A leucine lies among the acidic side chains of one helix, a greasy spot on an otherwise highly charged surface. It belongs to our target, a pyrin domain-containing protein from the fish subfamily Poeciliinae, and the binder facing it is a nanobody.

Target sequence: VGISGEEGREELLLDSLEQLNRDEFQTFKWYLQQHELEGHRSIPTSYLEQAERTKTVSKMIENYTEDVAVTVAVTILKKQQRNDLAQKLSNAHPGDYAIT

Starting nanobody: QVQLQESGGGLVQAGGSLRLSCAASGSTFNIRRTGWYRQAPGKEREFVATITSRGGTNYADSVKGRFTISRDNAKNTVYLQMNSLKPEDTAVYYCAVVRRSPTISYELYRYWGQGTQVTVSS

Here is the predicted structure of the unmutated complex.
């Protein structure tokens, strides 16, 4: 369904964020800066404040690494009621996700 | 430096069709995706469609089934076929590419074209 498993994690993340309108994207960033994950630092607010979708993807991968960044995105999309996008993203790599 | 030239915009009656073109020239290496975005007066630019270097496509819900994005690699050109046009599709349509950094694979940069006007009359 949708995105090929051969595309890089950055492209999968960008596909998901592109589907968000401006308000939804700002909400995504708000959840992202507040996201706490054991073993990882949160992304500083200053890195995200004016970040467009491409920079946001880059910062997620830099901070969390590729696979964890996808998992974080799925979690956030669920929190903001975009289960359609969360499911599409998690389905793109079914063997790599732990849905919490 | 990549350069993008949009073309194919114009005036069309509701229900009609247009085909937009985005020709890329200059430095085109590491382009990972090309997309179309649109901005109506007084509104924010919004996503319309993308096609990745591997051919994967993604569409905004508002255009699914009506618009089709495609690519001709020999011409370095991406197309947006717009069918069943509605007055609410009226906007400036921008092409954009996303390039990957040559050294850090997850660093992405987006570069914008100049835009082409599409006007759909009722």

Residues are numbered sequentially along each chain, not by an antibody scheme. Every structure and every effect on binding described here is computed, and none is measured.

The leucine is the target's Leu14, and its helical neighbours include Glu10, Glu11, Asp15, Glu18 and Gln19. Another helical stretch of the target contributes Thr54, Ser58, Ile61 and Glu62. The nanobody meets this site with its three variable loops (CDR1, CDR2 and CDR3) and part of its framework. Each trial mutates the best design so far, called the reference, and is compared with it.

Problem. Trial 1 makes Tyr59Gly in CDR2. Which is predicted to bind more strongly, the variant or the reference?

Solution. Neither: they look about equivalent, and the reference stays. Tyr59 hydrogen-bonds through its backbone to the target's Gln19, whereas glycine only grazes that residue. The binder's Asn58 also loses its bond to Gln19, which suggests that these bonds contribute little.

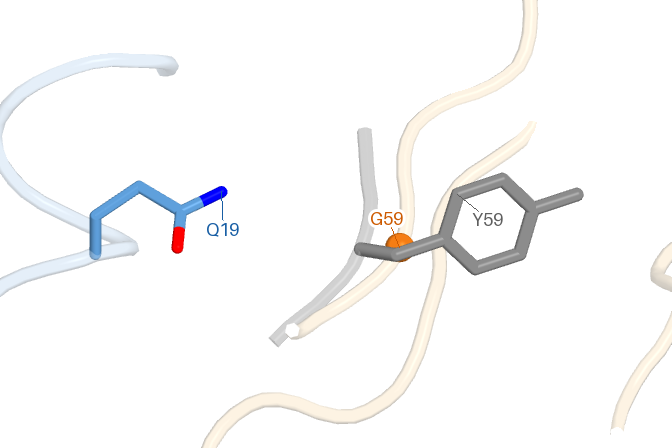
Tyr59Gly beside the target's Gln19, with the old side chain gray, the new one orange and target residues blue. In every panel, a dashed line is a polar contact in that particular model; some don't hold up in repeat predictions, and the text doesn't count them.

Problem. Trial 2 combines Arg32Lys in CDR1 with Arg110Tyr in CDR3. Is the variant expected to hold the target as well as before?

Solution. Yes, and better, so it becomes the reference. Lys32 still rests against the target's Glu11 but lacks arginine's salt bridge. Tyr110 replaces a salt bridge to the target's Glu18 with a hydrogen bond and keeps the packing on Thr54. The binder's Leu108 trades target Thr54 for Leu14, and the bonds to Gln19 disappear. Better nonpolar packing may outweigh the lost charge pairs, though this trial cannot divide the credit.

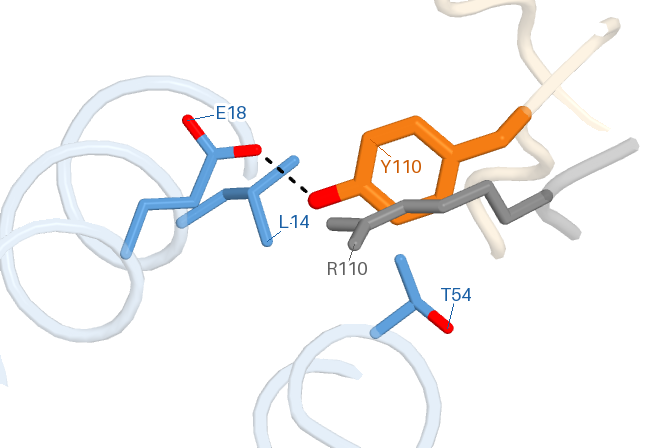
Arg110Tyr with the target's Leu14, Glu18 and Thr54.

Problem. Characterise the predicted effect on binding of trial 3, Ser53Arg in CDR2 with Leu108Phe in CDR3.

Solution. It is strongly unfavourable. Neither residue at binder position 53 makes a lasting contact. Leu108 packs against the target's Glu10 and Leu14, while phenylalanine keeps only Glu10. The lost leucine pairing is the likelier cause, and new packing of the binder's Asn58 on target Asp15 does not make up the difference.

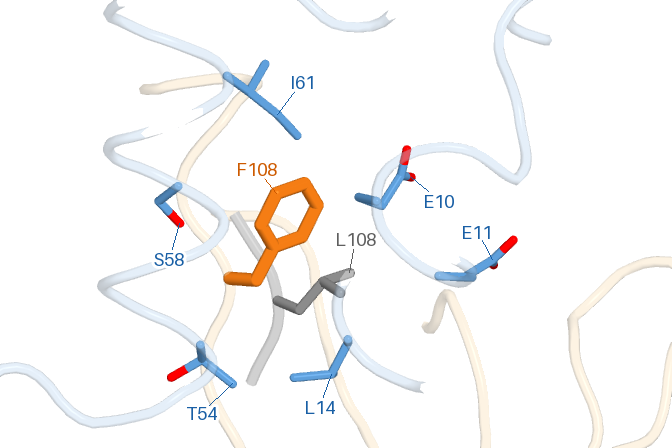
Leu108Phe among the target's Glu10, Glu11, Leu14, Thr54, Ser58 and Ile61.

Problem. In which direction does predicted binding move, if at all, when trial 4 pairs Tyr59Gly with Leu108Phe?

Solution. It moves sharply downward. Binder position 59 has no steady hold on the target with either residue, and Phe108 again touches the target's Glu10 without Leu14. Since Tyr59Gly is neutral in the starting design, suspicion falls on the phenylalanine.

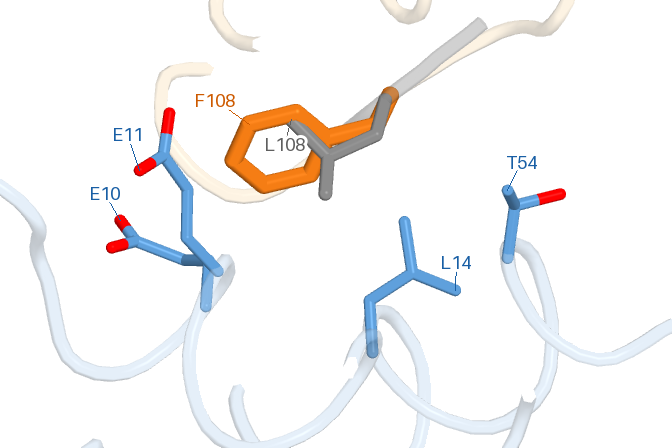
Leu108Phe near the target's Glu10, Glu11, Leu14 and Thr54.

Problem. Suppose trial 5 introduces Leu108Phe and Tyr109Asn, neighbours in CDR3. What is predicted to happen to binding?

Solution. It decreases greatly. Binder position 109 engages the target neither before nor after. Phe108 now reaches the target's Thr54 as well as Glu10, but still misses Leu14. One contact does not seem to substitute for another.

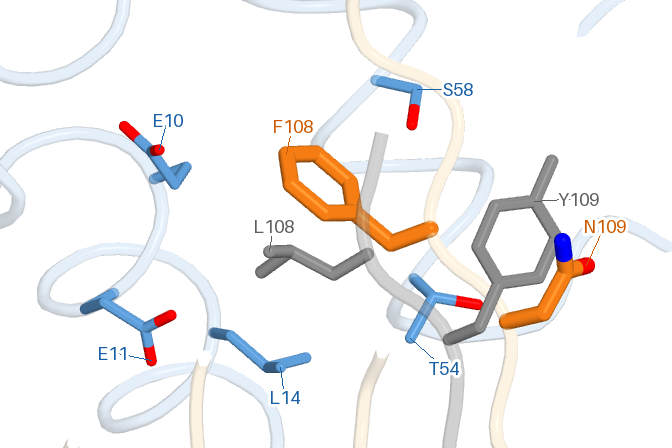
Leu108Phe and Tyr109Asn with the target's Glu10, Glu11, Leu14, Thr54 and Ser58.

Problem. Rank trial 6, Thr50Phe in CDR2 with Tyr110Lys, against the reference: which has the stronger predicted binding?

Solution. The reference does, by far. Thr50 only brushes the target's Asp15 and Glu18, while Tyr110 bonds to Glu18 and packs on Thr54. The variant cannot be placed reliably, so its contacts are unknown. A large ring may crowd the acidic pair, or lysine may be a poor stand-in for tyrosine.

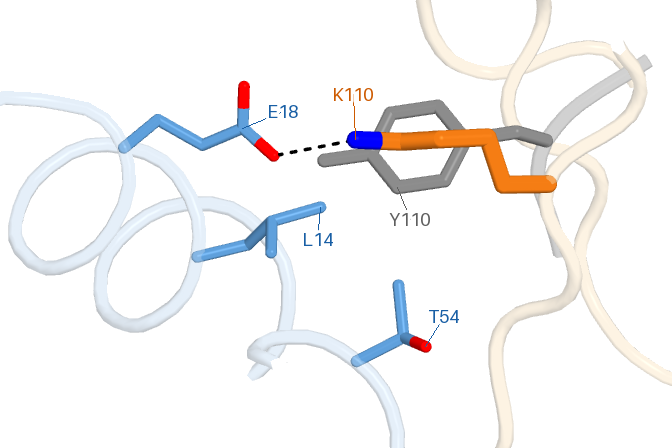
Tyr110Lys with the target's Leu14, Glu18 and Thr54.

Problem. With Ser105Arg and Leu108Asn, both in CDR3, does the trial 7 variant keep its modelled grip?

Solution. No, it holds far less well, and no dependable binding arrangement emerges. In the reference, Ser105 scarcely meets the target's Glu10, while Leu108 lies against Glu10 and Leu14. Asparagine is close to leucine in size but polar, so it plausibly makes a poor partner for Leu14. The arginine's share cannot be separated here.

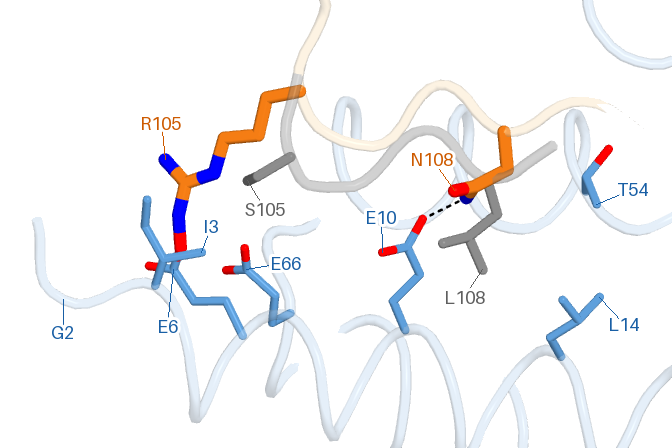
Leu108Asn and Ser105Arg with target residues including Glu6, Glu10, Leu14, Thr54 and Glu66.

Problem. Trial 8 joins Arg33Leu in CDR1 to Tyr106Phe in CDR3. How would you characterise the computed effect on binding?

Solution. It is very unfavourable, and the variant's position on the target is uncertain. Arg33 forms a salt bridge with the target's Asp15, which leucine cannot do. Tyr106 packs on the target's Ile61, and phenylalanine keeps the ring. The lost charge is therefore the more natural suspect, though unproven.

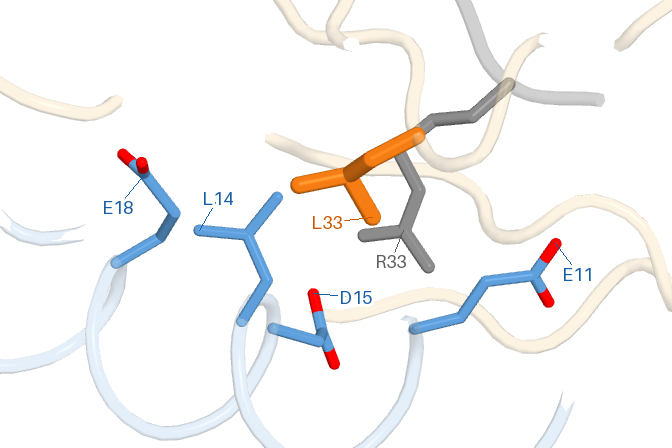
Arg33Leu facing the target's Glu11, Leu14, Asp15 and Glu18.

Problem. For Glu107Arg with Leu108Tyr, both in CDR3, indicate the direction of any predicted change in binding in trial 9.

Solution. The direction is steeply downward, with no trustworthy placement of the binder. Glu107 only skims the target's Ser58, whereas Leu108 packs on Glu10 and Leu14. Tyrosine, like phenylalanine, may be too bulky for that spot, but the charge reversal next door could also contribute.

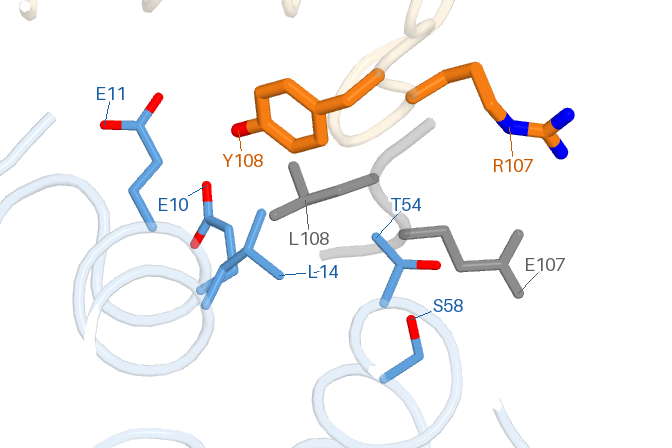
Leu108Tyr and Glu107Arg laid onto the earlier design's pose, with the target's Glu10, Glu11, Leu14, Thr54 and Ser58.

Problem. Trial 10 introduces Arg54Gly in CDR2 and Tyr110Arg. What happens to binding in the prediction?

Solution. It falls a long way. The binder's Arg54 has only a faint contact with target Glu7, and glycine has no steady one. Arg110 restores the salt bridge to the target's Glu18 and still packs on Thr54. The binder also gains a salt bridge from Arg33 to target Glu11 and a backbone hydrogen bond from Leu108 to target Ser58. These contacts do not explain the fall.

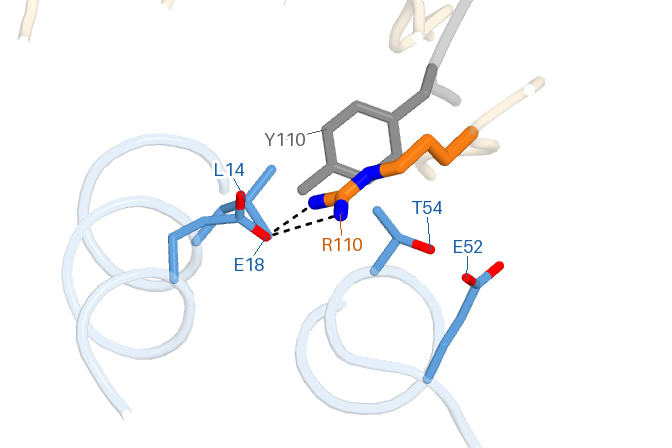
Tyr110Arg with the target's Leu14, Glu18, Glu52 and Thr54.

Problem. Trial 11 makes Tyr106Lys alone. Does the variant or the reference come out stronger in modelled binding?

Solution. The reference is stronger. The tyrosine ring lies on the target's Ile61, but lysine merely grazes Ser58. The binder shifts, gaining contacts with the target's Gln19, Arg22 and Thr54, while its Leu108 loses target Leu14. A ring on a nonpolar side chain probably helps to seat CDR3 in a way that flexible, charged lysine cannot.

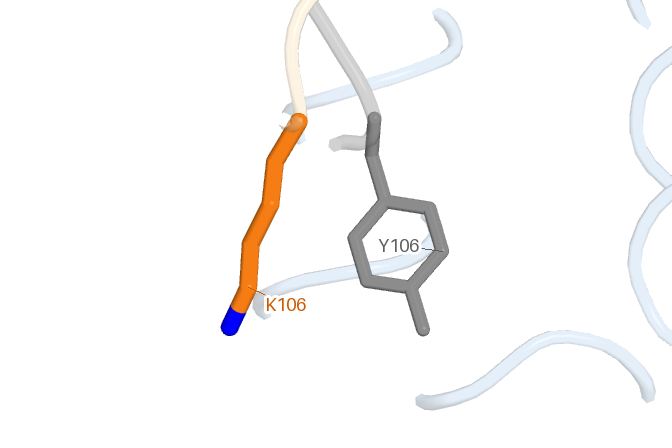
Tyr106Lys with the old binder laid onto the new pose, where no target residue is close enough to be drawn.

Problem. Is the Glu107Asn variant of trial 12 predicted to hold on as well as the reference?

Solution. No, it holds less well. Both side chains only brush the target's Ser58, so the visible changes lie elsewhere. The binder's Leu108 gains a backbone bond to Ser58 but leaves target Leu14, and its Thr52 picks up target Glu11. Position 107 may matter by influencing how its neighbour sits.

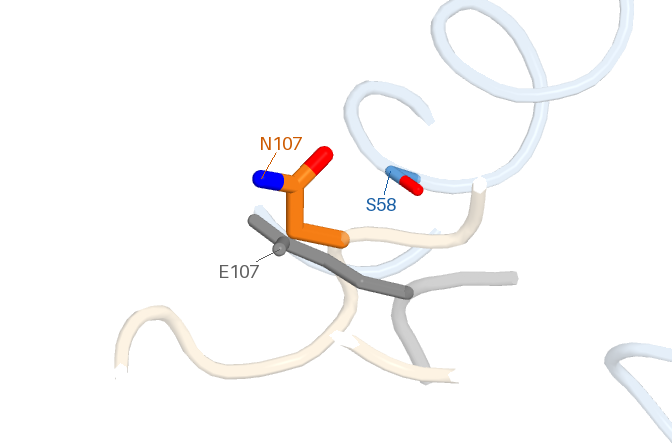
Glu107Asn beside the target's Ser58.

Problem. Characterise the expected effect on binding of Leu108Phe by itself, in trial 13.

Solution. It is severely unfavourable, so this mutation alone could account for trials 3 to 5. Phenylalanine packs on the target's Glu10 and Thr54 and again gives up Leu14, despite a new hydrogen bond from the binder's Thr52 to target Glu7. Being hydrophobic is apparently not enough here: leucine's compact, branched shape seems to matter too.

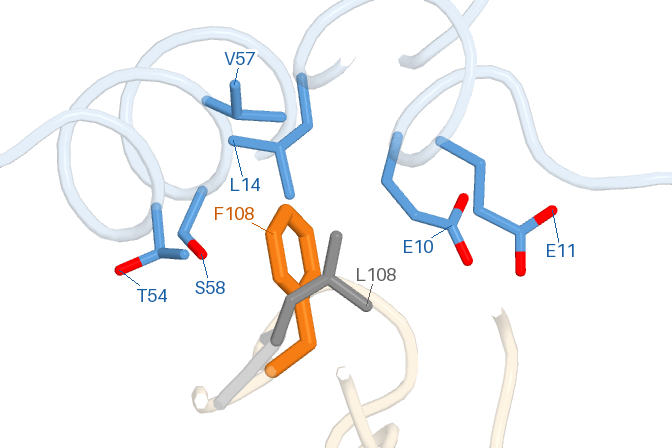
Leu108Phe among the target's Glu10, Glu11, Leu14, Thr54, Val57 and Ser58.

Problem. Which way, if any, does computed binding go with Thr50Asn in trial 14?

Solution. It goes upward, and the variant becomes the reference. Asparagine, like threonine, makes only slight contact with the target's Asp15 and Glu18. However, the binder's Arg33 now packs on target Glu11 and forms a salt bridge with it, and Tyr59 regains its backbone bond to target Gln19. The benefit looks indirect, perhaps because a small polar amide lets nearby residues settle against the acidic helix.

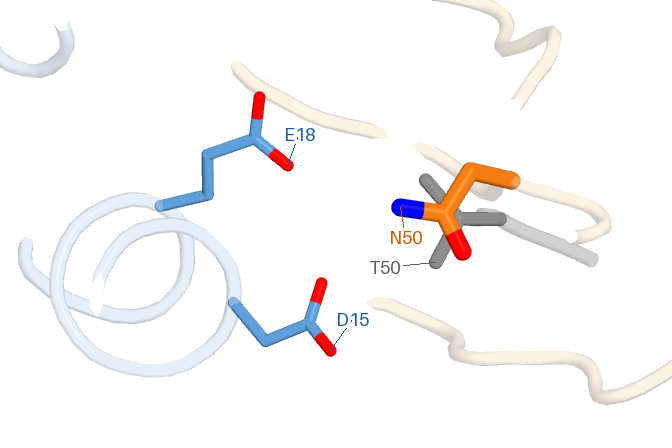
Thr50Asn near the target's Asp15 and Glu18.

Problem. Suppose trial 15 brings in Arg54Ile and Tyr106Arg. What becomes of predicted binding?

Solution. It drops greatly, and the variant has no reliable pose. In the current reference, the binder's Arg54 rests on target Glu6, and Tyr106 spreads over target Ser58, Ile61 and Glu62. Losing the ring for a positive charge echoes trial 11, but isoleucine beside a glutamate may also cost something.

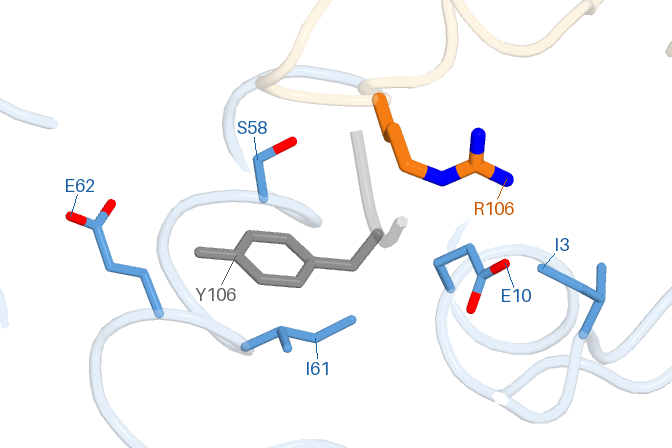
Tyr106Arg laid onto the earlier design's pose, with the target's Ile3, Glu10, Ser58, Ile61 and Glu62.

Problem. Rank Tyr110Arg alone, trial 16, against the reference: which is predicted to bind more strongly?

Solution. The reference is. Arginine turns the hydrogen bond with the target's Glu18 into a salt bridge and keeps Thr54. Elsewhere the binder gains contacts with target Gly5 and Thr54, but Arg33 stops packing on target Glu11 and Glu44 loses a salt bridge to target Arg53. This isolates tyrosine as the preferred residue of the two, perhaps because its rigid ring offers packing and a hydrogen bond without the cost of burying a charge.

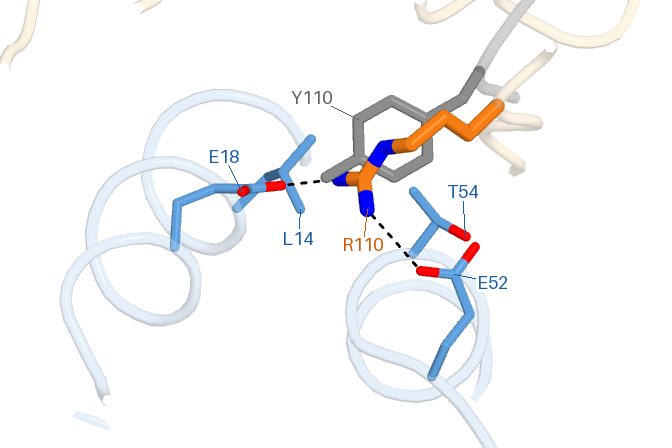
Tyr110Arg beside the target's Leu14, Glu18, Glu52 and Thr54.

Problem. Trial 17 combines Ser105Thr and Glu107Arg. Is the variant modelled to hold the target as well as before?

Solution. No, its hold is weaker. Thr105 loses serine's faint contact with the target's Glu10. Arg107 packs on and hydrogen-bonds to the target's Ser58, but comes close to its positively charged Lys59. The binder's Tyr106 swaps target Glu62 for Glu66, and Asn50 gains a bond to target Asp15. Charge repulsion may outweigh the new bonds, although neither mutation is tested alone.

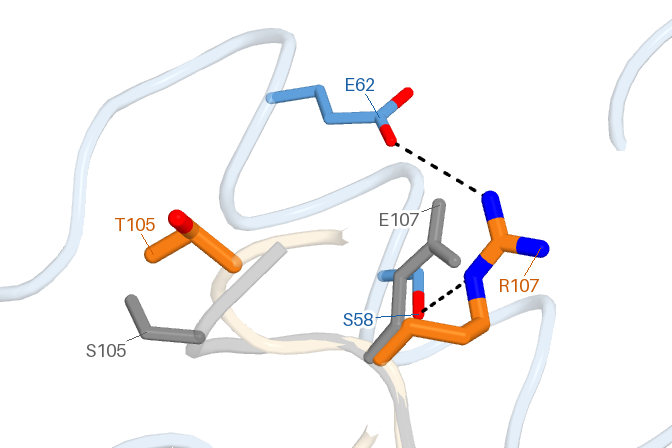
Glu107Arg and Ser105Thr with the target's Ser58 and Glu62.

Problem. Characterise the predicted effect on binding of trial 18, Arg33Pro with Thr52Val in CDR2.

Solution. It is heavily unfavourable, and the complex cannot be modelled with confidence. The binder's Thr52 has no persistent contact, whereas Arg33 forms salt bridges with the target's Glu11 and Asp15. Proline removes that charge and constrains the backbone. As in trial 8, losing Arg33 is the probable cause, but a second mutation clouds the reading.

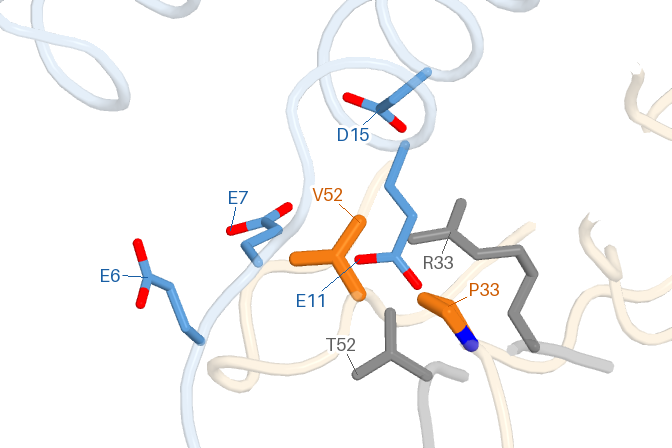
Arg33Pro and Thr52Val with the target's Glu6, Glu7, Glu11 and Asp15.

Problem. For Ser105Arg alone, in trial 19, indicate the direction of any change in predicted binding.

Solution. There is no clear change, and the reference stays. Serine hardly reaches the target's Glu10, while arginine forms a salt bridge with Glu66. Such a pair at the rim may gain little over contact with water. The result also points to Leu108Asn as the likelier trouble in trial 7.

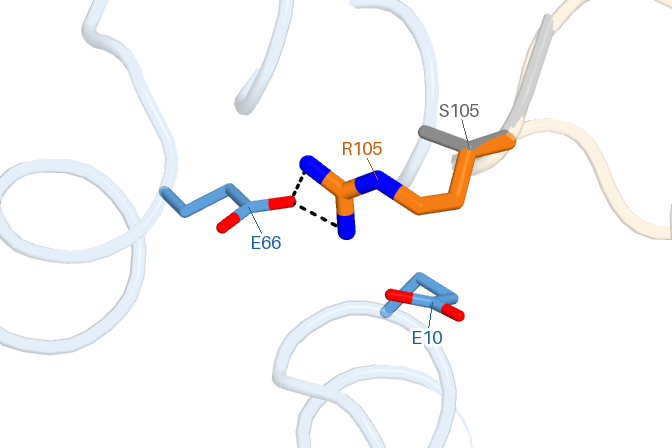
Ser105Arg with the target's Glu10 and Glu66.

The best design overall comes from trial 14 and carries Arg32Lys, Thr50Asn and Arg110Tyr. It is predicted to bind far better than the starting nanobody, with moderate confidence in the modelled interface.

Final nanobody: QVQLQESGGGLVQAGGSLRLSCAASGSTFNIKRTGWYRQAPGKEREFVANITSRGGTNYADSVKGRFTISRDNAKNTVYLQMNSLKPEDTAVYYCAVVRRSPTISYELYYYWGQGTQVTVSS

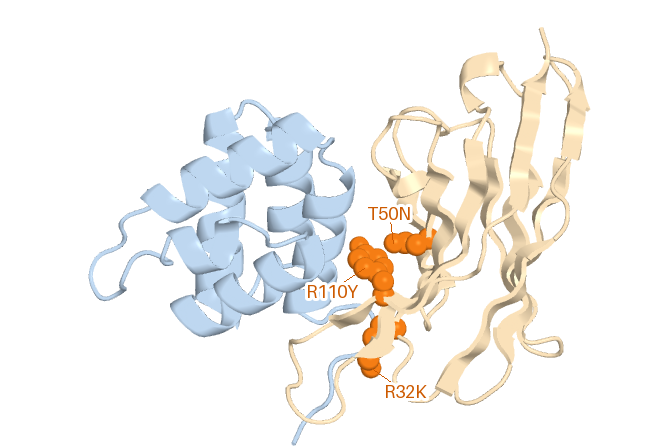
The whole final complex, with the target pale blue, the binder pale orange and side chains that differ from the start as orange spheres.

The predictions favour a binder that fits this acidic target's nonpolar spots closely. They prefer leucine at binder position 108, against the target's Leu14, Glu10 and Glu11. They prefer tyrosine at 106, over target Ile61, and at 110, where it bonds to target Glu18 and packs on Thr54. The binder's Val98 also covers Leu14, and framework residues Tyr37 and Phe47 flank Glu18, though no trial tests them.

Positive charge appears most useful at binder position 33, facing the target's Glu11 and Asp15, although that evidence comes from paired mutations. A small polar asparagine is favoured at 50 and glutamate is best retained at 107, while 59 and 105 tolerate the single changes tried. The predictions argue against rings or a polar amide at 108, against replacing either interface tyrosine in CDR3 with lysine or arginine, and against assuming that another salt bridge means stronger binding.